# An antibody Fv against LiaR, mutation by mutation

The starting design is an antibody Fv set against a helical patch of LiaR, a transcriptional regulatory protein from Actinomycetes. All structures and binding effects here are computed predictions and may be mistaken.

Target, possibly a single domain: MDGEAAYRPQLGERELRVLRLVAEGYSNSEIAAELGWSEHTVKNALYDLMARLGVRNRAHAAAYAVRNGLI

Starting design: VH: QVQLQESGPGLVKPSETLSLTCSVSGASVGRRSSIWIRQPAGKGLEWIGRFIPGGDFIYNPSLRSRVTMSVDTSKNQFSLKLTSVTAADTAVYYCARRPFGGGGSAGLAYWGQGTLVTVSS VL: DIQMTQSPATLSASVGDRVSITCRASQSIDDFLAWYQQKPGKAPKLLIYKASNLQSGVPSRFSGSGSGSEFTLTISSLQPDDFAIYYCQQLHGDSWTFGQGTKVEIK

This is the structural model for those sequences.
Amino acid sequence: MDGEAAYRPQLGERELRVLRLVAEGYSNSEIAAELGWSEHTVKNALYDLMARLGVRNRAHAAAYAVRNGLI
Amino acid sequence: QVQLQESGPGLVKPSETLSLTCSVSGASVGRRSSIWIRQPAGKGLEWIGRFIPGGDFIYNPSLRSRVTMSVDTSKNQFSLKLTSVTAADTAVYYCARRPFGGGGSAGLAYWGQGTLVTVSS
Amino acid sequence: DIQMTQSPATLSASVGDRVSITCRASQSIDDFLAWYQQKPGKAPKLLIYKASNLQSGVPSRFSGSGSGSEFTLTISSLQPDDFAIYYCQQLHGDSWTFGQGTKVEIK
Repeated sequence: MDGEAAYRPQLGERELRVLRLVAEGYSNSEIAAELGWSEHTVKNALYDLMARLGVRNRAHAAAYAVRNGLI
Repeated sequence: QVQLQESGPGLVKPSETLSLTCSVSGASVGRRSSIWIRQPAGKGLEWIGRFIPGGDFIYNPSLRSRVTMSVDTSKNQFSLKLTSVTAADTAVYYCARRPFGGGGSAGLAYWGQGTLVTVSS
Repeated sequence: DIQMTQSPATLSASVGDRVSITCRASQSIDDFLAWYQQKPGKAPKLLIYKASNLQSGVPSRFSGSGSGSEFTLTISSLQPDDFAIYYCQQLHGDSWTFGQGTKVEIK
């Protein structure tokens, strides 16, 4: 079977950290505190991440990431 | 409340591996960043590595080639291994943790008592 | 890594004095700075977080100020219990580096 999904978004280390914390149920302020970021930076990173993944909201982002082995 | 306790051998031979465990009580180890920090006698504090909830680790670049950390959620512990030790690795080793709860706090509110590890033949 | 430089290295003062310790970051760390007190043989104790917020249980004579790259810990009226080594720590981004410490001792 050679039909492996070769098309995946390339996510950087920072994006994967955000995605894992979203999947663990963390709020933007909690993510900011754990990563050493401003909350504004978290909001922007999540917005850009959701646009790149083509997902509707943070619950969708987490489900998409798990289903596609991104985290 | 939340308590941290370091454990492990107090004496390690040069070139061998230093192994320490931090036991956490009163909170789940995987829910907040936890850090290993060391302090050589008469010197300042040096962070070693940090566990980030969700399973990632960030290591001090000066130690990265020799450091491994792990988390055991079933035992509620996080651990440190430092390979190829020399006398320069003799220090008091602390584990520390961010407070529980919602946003804003950027300090390490919980510390273990520290454990001295001596590297000597 | 972000370097944290504390000054002075040693501060000699009398009970009742107002003392200040400075911490400078090699680049902006916003307000992601904490201050700790460490007494001989003990783990550090958190005093101030996010540059200016007093940790629960810490006496109000301690205060923190600053943002960006320059921060100050002030003890408004030094008490005998305040002789210790003080450390700043930046918590911005990946590396959470400490300053080198300031020893506060009796004059």

The prefixes H: and L: mark the heavy and light chains, each numbered sequentially; unprefixed residues belong to the target.

H:Arg32, H:Ser33, H:Arg50 and H:Arg98 surround Glu34, near the end of a target helix. H:Arg31 reaches Glu24 and Tyr26, while H:Asp56 and L:Asp94 pair with Arg17 on another helix. L:Phe32 and L:Gly93 meet the loop beginning at Gly36. Each design is compared with the template, the best design so far.

## 1. Position H:56

Problem: What does mutating H:aspartate 56 to glutamate, in CDR-H2, do?

Solution: Predicted binding is about the same, so the template stays. Both acids form salt bridges with Arg17 and Arg20. Glutamate avoids aspartate's close approach to the like-charged Glu13, but to no evident benefit.

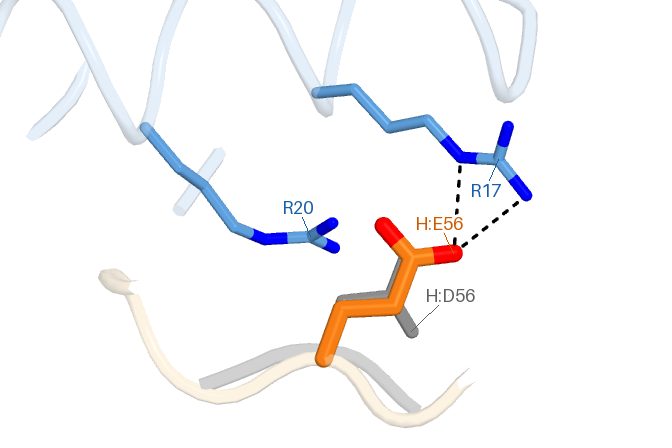
H:Aspartate 56 to glutamate beside Arg17 and Arg20, with the old side chain gray, the new one orange and target residues blue. Dashes in these pictures mark polar contacts in a single prediction; only those that persist from model to model count as bonds in the text.

## 2. Position H:105

Problem: How does H:serine 105 to histidine, in CDR-H3, fare?

Solution: Predicted binding is stronger, and this becomes the template. Serine only grazes Ala33. Histidine rests against Ala32, Ala33 and Gly36 and hydrogen-bonds to the backbone of Ala32 and Trp37. Its polar ring probably suits the exposed backbone where the helix ends.

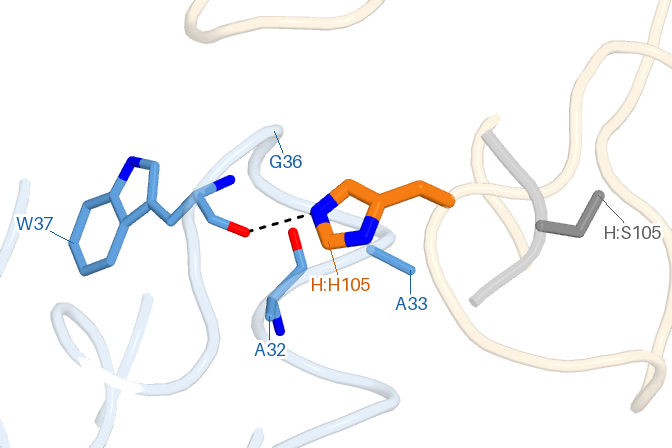
H:Serine 105 to histidine, with Ala32, Ala33, Gly36 and Trp37.

## 3. Positions H:50 and L:94

Problem: What follows from H:arginine 50 to leucine, in CDR-H2, with L:aspartate 94 to glutamate, in CDR-L3?

Solution: Predicted affinity is far lower, and neither mutation is kept. In the template, H:Arg50 hydrogen-bonds to the Glu34 backbone and L:Asp94 pairs with Arg17; the variant has no reliable pose. Leucine cannot make that hydrogen bond, whereas glutamate retains its charge, so H:50 is the likelier cause, though neither is tested alone.

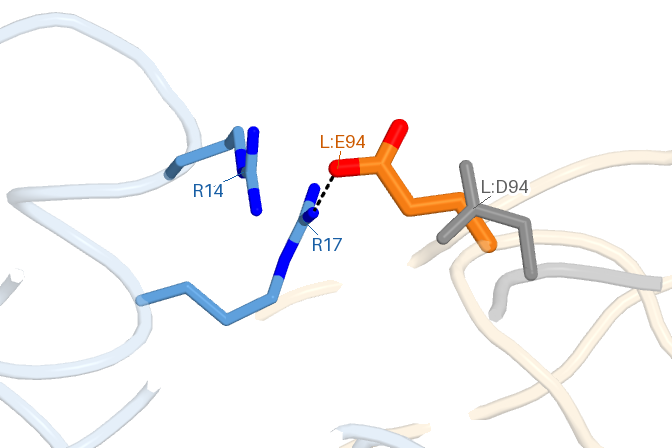
L:Aspartate 94 to glutamate, with Arg14 and Arg17.

## 4. Position H:31

Problem: Does H:arginine 31 to asparagine, in CDR-H1, change anything?

Solution: It comes out behind in the prediction and is dropped. Both residues bond to Tyr26 through their own backbone, so the contacts leave the loss unexplained. Arginine's charge may help near Glu24, although the starting design's salt bridge there is not seen in this template.

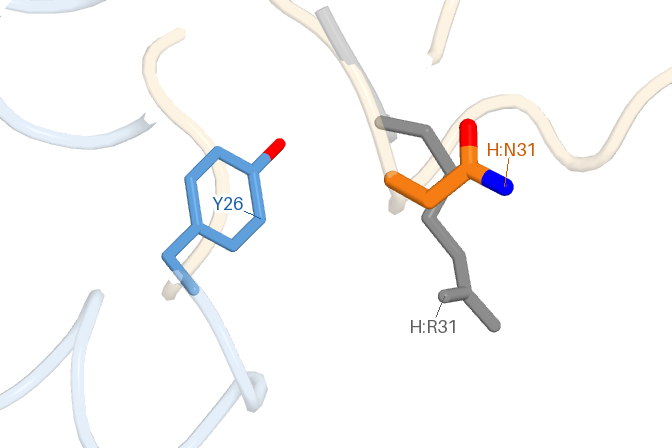
H:Arginine 31 to asparagine, beside Tyr26.

## 5. Positions H:58 and H:100

Problem: Take H:isoleucine 58 to valine, in CDR-H2, with H:phenylalanine 100 to serine, in CDR-H3. What results?

Solution: Predicted affinity is higher, and both mutations enter the template. Valine only brushes Arg17, where isoleucine packs against it, and H:Ile52 loses contact with Leu35. Neither residue at H:100 touches the target consistently. The contacts do not account for the gain, and neither mutation can claim it alone.

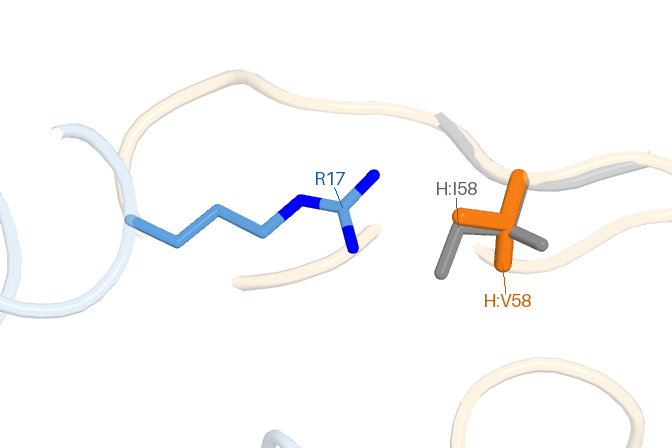
H:Isoleucine 58 to valine, beside Arg17.

## 6. Position H:31

Problem: What about H:arginine 31 to serine?

Solution: Predicted binding is weaker, and arginine stays. The backbone bond to Tyr26 again survives. With two smaller, neutral replacements behaving alike, arginine's length or charge probably contributes something the contacts do not show.

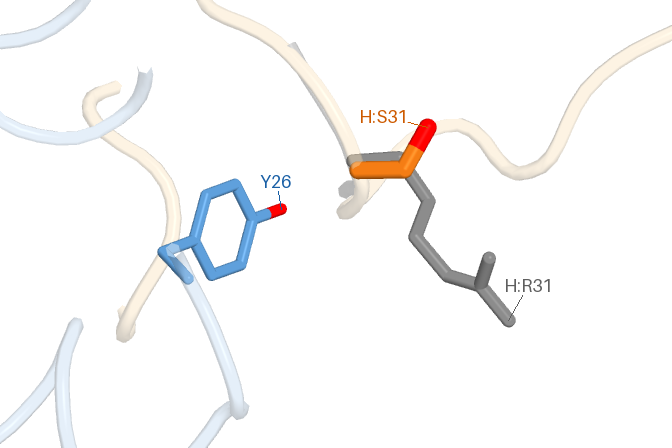
H:Arginine 31 to serine, beside Tyr26.

## 7. Position H:33

Problem: How does H:serine 33 to aspartate, in CDR-H1, compare?

Solution: It falls far behind in the prediction and is discarded. Serine hydrogen-bonds to Glu34 through both backbone and hydroxyl; with aspartate, no convincing pose emerges. A plausible reason is that a hydrogen-bond donor gives way to a negative charge facing another.

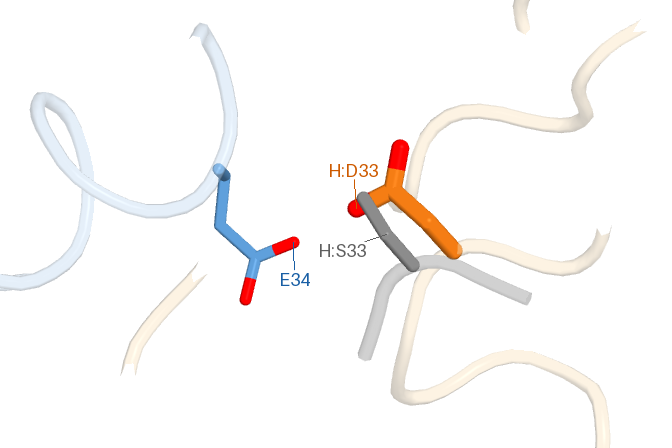
H:Serine 33 to aspartate, beside Glu34.

## 8. Positions H:33 and H:105

Problem: What happens with H:serine 33 to glutamate plus H:histidine 105 to tyrosine?

Solution: Predicted binding is much weaker, leaving the template unchanged. Serine's bonds to Glu34 and histidine's to Ala32 and Trp37 are both at stake, and the pose becomes uncertain. An acid at H:33 could be enough, as design 7 suggests, so tyrosine cannot be judged separately.

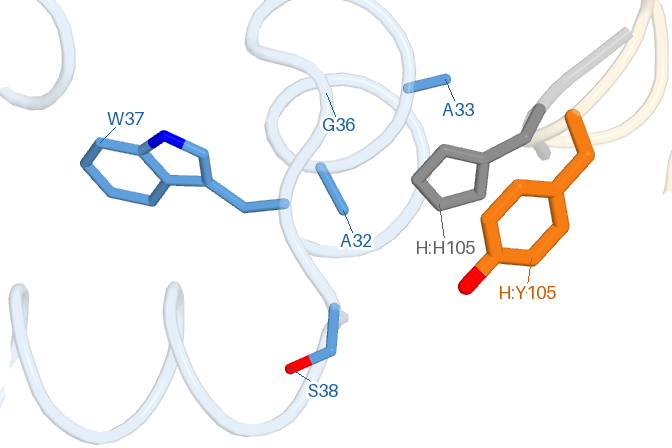
H:Histidine 105 to tyrosine, overlaid on the template's pose, with Ala32, Ala33 and Gly36 to Ser38.

## 9. Position H:33

Problem: What is the effect of H:serine 33 to tyrosine?

Solution: Predicted affinity drops sharply, and serine stays. The model again cannot place the binder with confidence. Tyrosine is neutral and has a hydroxyl, so charge cannot explain every loss here. The position probably needs a short side chain to meet Glu34.

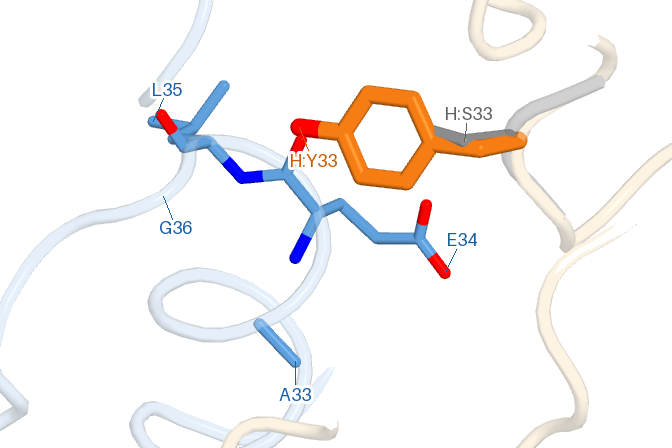
H:Serine 33 to tyrosine, overlaid on the template's pose, with Ala33 to Gly36.

## 10. Positions H:33 and H:50

Problem: How do H:serine 33 to tryptophan and H:arginine 50 to asparagine fare together?

Solution: The pair comes out far behind in the prediction and is set aside. Two hydrogen-bond partners of Glu34 change at once, and no dependable pose is found. Tryptophan may crowd the site and asparagine may fall short of the target backbone, but their effects cannot be separated.

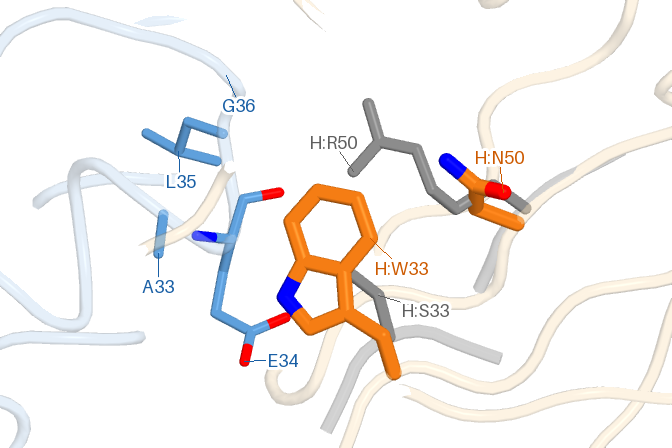
H:Serine 33 to tryptophan and H:arginine 50 to asparagine, overlaid on the template's pose, with Ala33 to Gly36.

## 11. Positions H:58 and H:105

Problem: What do H:valine 58 to isoleucine and H:histidine 105 to serine, both reversions, produce?

Solution: Predicted affinity is lower, so the template holds. Isoleucine packs against Arg17 again and H:Ile52 regains Leu35, but serine keeps none of histidine's contacts with Ala32, Ala33 and Trp37. Given design 2, losing histidine is the likelier cause.

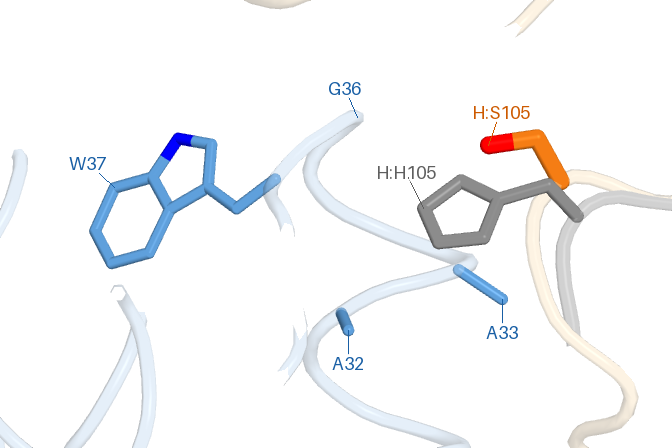
H:Histidine 105 to serine, with Ala32, Ala33, Gly36 and Trp37.

## 12. Position H:98

Problem: Where does H:arginine 98 to tryptophan, in CDR-H3, lead?

Solution: Predicted binding is far weaker, and arginine is retained. Tryptophan lies against Glu30 and Ala33 but cannot replace the salt bridge to Glu34, and the pose shifts. H:Arg32 loses its own bridge to Glu34, and the backbone bonds from H:Arg31 to Tyr26 and H:Ser33 to Glu34 disappear.

H:Arg50 gains a bridge to Glu34, and H:Arg32 finds Glu24 and Tyr26, apparently without compensating. H:Arg98 seems to hold the surrounding network in place.

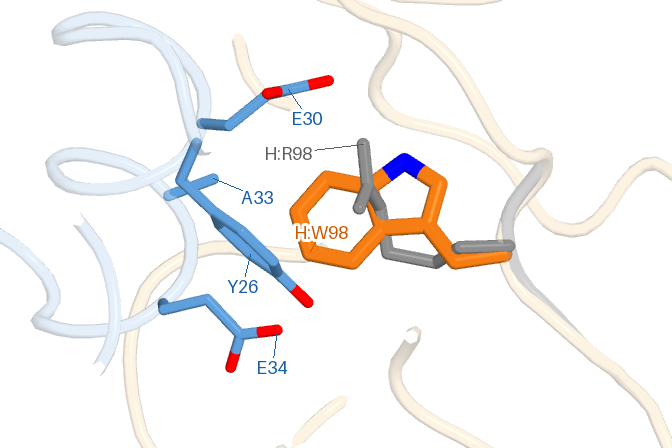
H:Arginine 98 to tryptophan, with the old binder overlaid on the new pose, beside Tyr26, Glu30, Ala33 and Glu34.

## 13. Position H:105

Problem: How does H:histidine 105 to aspartate turn out?

Solution: It lands far behind in the prediction and is not kept. Aspartate merely skims Ala33, giving up the packing and the bonds to Ala32 and Trp37. Like serine, it is probably too short, and its charge may also be unwelcome near backbone carbonyls.

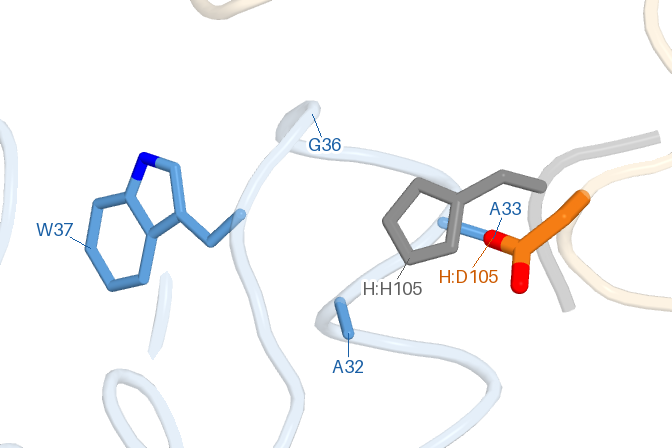
H:Histidine 105 to aspartate, with Ala32, Ala33, Gly36 and Trp37.

## 14. Positions H:53 and H:56

Problem: What comes of H:proline 53 to glycine with H:aspartate 56 to threonine, both in CDR-H2?

Solution: Predicted affinity is lower, and both are dropped. Glycine trades proline's packing against Tyr26 and Glu34 for a backbone bond to Glu34. Threonine touches Arg17 but cannot form aspartate's salt bridge. Nearby, H:Ile52 moves from Arg17 to Glu34, while H:Arg32 loses its bridge to Glu34 and H:Arg98 its packing there. A looser loop or the missing charge could be responsible.

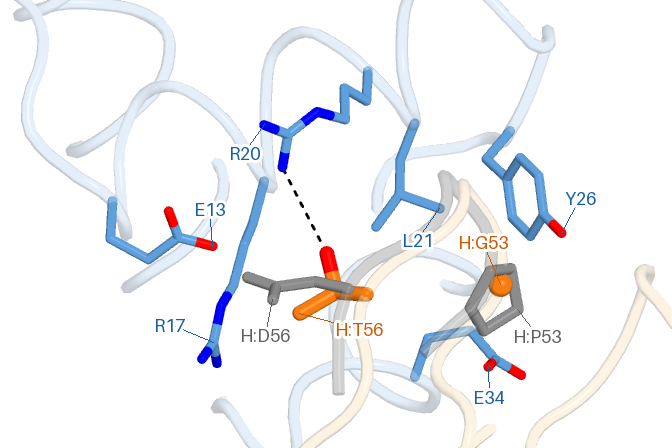
H:Proline 53 to glycine and H:aspartate 56 to threonine, with target residues including Arg17, Arg20, Tyr26 and Glu34.

## 15. Position H:53

Problem: And H:proline 53 to tyrosine?

Solution: Predicted binding is much weaker, so proline remains. Proline nestles against Tyr26 and Glu34, whereas the variant yields no trustworthy pose. Together with design 14, this suggests that the spot suits a compact, rigid residue.

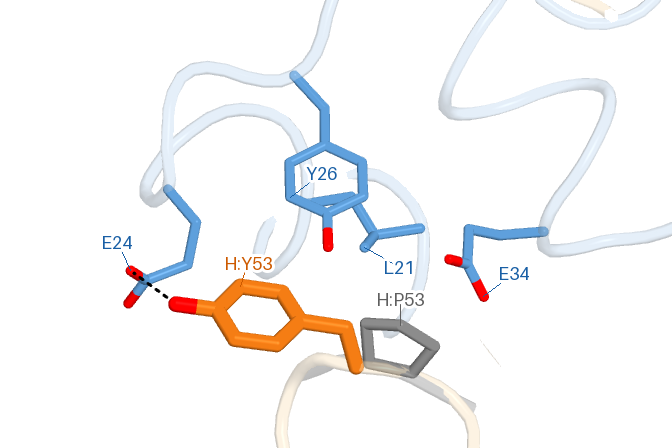
H:Proline 53 to tyrosine, with Leu21, Glu24, Tyr26 and Glu34.

## 16. Positions H:106 and L:32

Problem: What is the result of H:alanine 106 to serine, in CDR-H3, with L:phenylalanine 32 to leucine, in CDR-L1?

Solution: The design comes out ahead in the prediction and becomes the template. Phenylalanine covers Gly36, Trp37 and Ser38, while leucine touches only Gly36. H:106 makes no lasting target contact either way, and H:His105 loses its bond to Ala32. These losses do not explain the gain, which belongs to the pair.

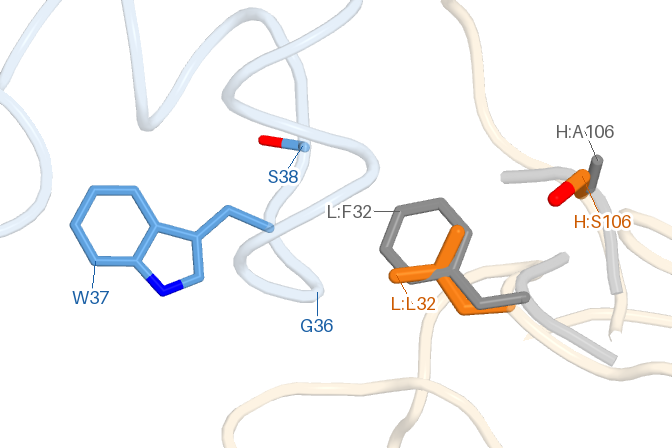
L:Phenylalanine 32 to leucine and H:alanine 106 to serine, with Gly36, Trp37 and Ser38.

## 17. Position H:34

Problem: What does H:serine 34 to leucine, in CDR-H1, do?

Solution: Predicted binding is stronger, and the mutation is adopted. Neither residue contacts the target steadily, so any explanation is indirect. Leucine may pack within the antibody and steady the loop carrying H:Arg32 and H:Ser33.

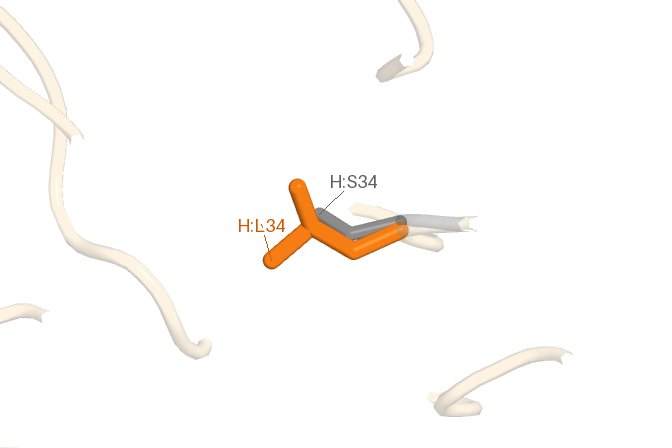
H:Serine 34 to leucine, with no target residue near enough to be drawn.

## The resulting design

Design 17 is the best overall, far ahead of the start in the prediction and with a confidently modelled interface. It carries H:Leu34, H:Val58, H:Ser100, H:His105, H:Ser106 and L:Leu32.

Final design: VH: QVQLQESGPGLVKPSETLSLTCSVSGASVGRRSLIWIRQPAGKGLEWIGRFIPGGDFVYNPSLRSRVTMSVDTSKNQFSLKLTSVTAADTAVYYCARRPSGGGGHSGLAYWGQGTLVTVSS VL: DIQMTQSPATLSASVGDRVSITCRASQSIDDLLAWYQQKPGKAPKLLIYKASNLQSGVPSRFSGSGSGSEFTLTISSLQPDDFAIYYCQQLHGDSWTFGQGTKVEIK

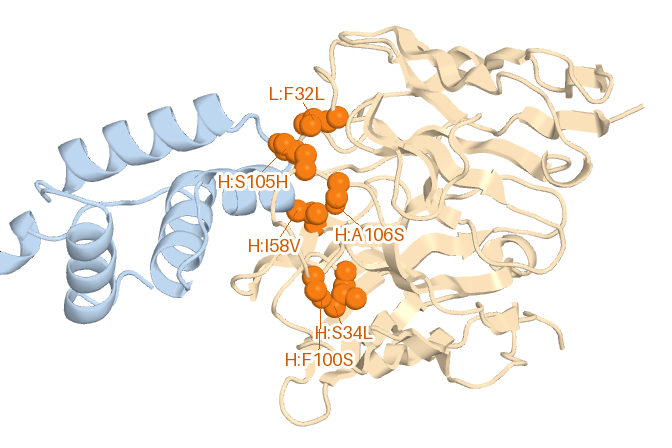
The whole final complex, with the target pale blue, the binder pale orange and side chains that differ from the start as orange spheres.

## What this target wants

The predictions favor positive charges and hydrogen-bond donors around Glu34: a small serine at H:33, arginine at H:98, and the arginines at H:32 and H:50, though H:32 is never mutated and H:50 never alone. They also favor arginine at H:31 and compact proline at H:53, both beside Tyr26, and histidine at H:105, reaching the Trp37 backbone.

Acids at H:56 and L:94 complement Arg17, with aspartate and glutamate faring alike at H:56. L:Leu32 and the L:Gly93 backbone meet Gly36. Leucine is favored at H:34 despite lying off the interface.

The predictions argue against acidic or bulky residues at H:33, aromatic replacements at H:53 or H:98, small neutral residues at H:31, and serine or aspartate at H:105.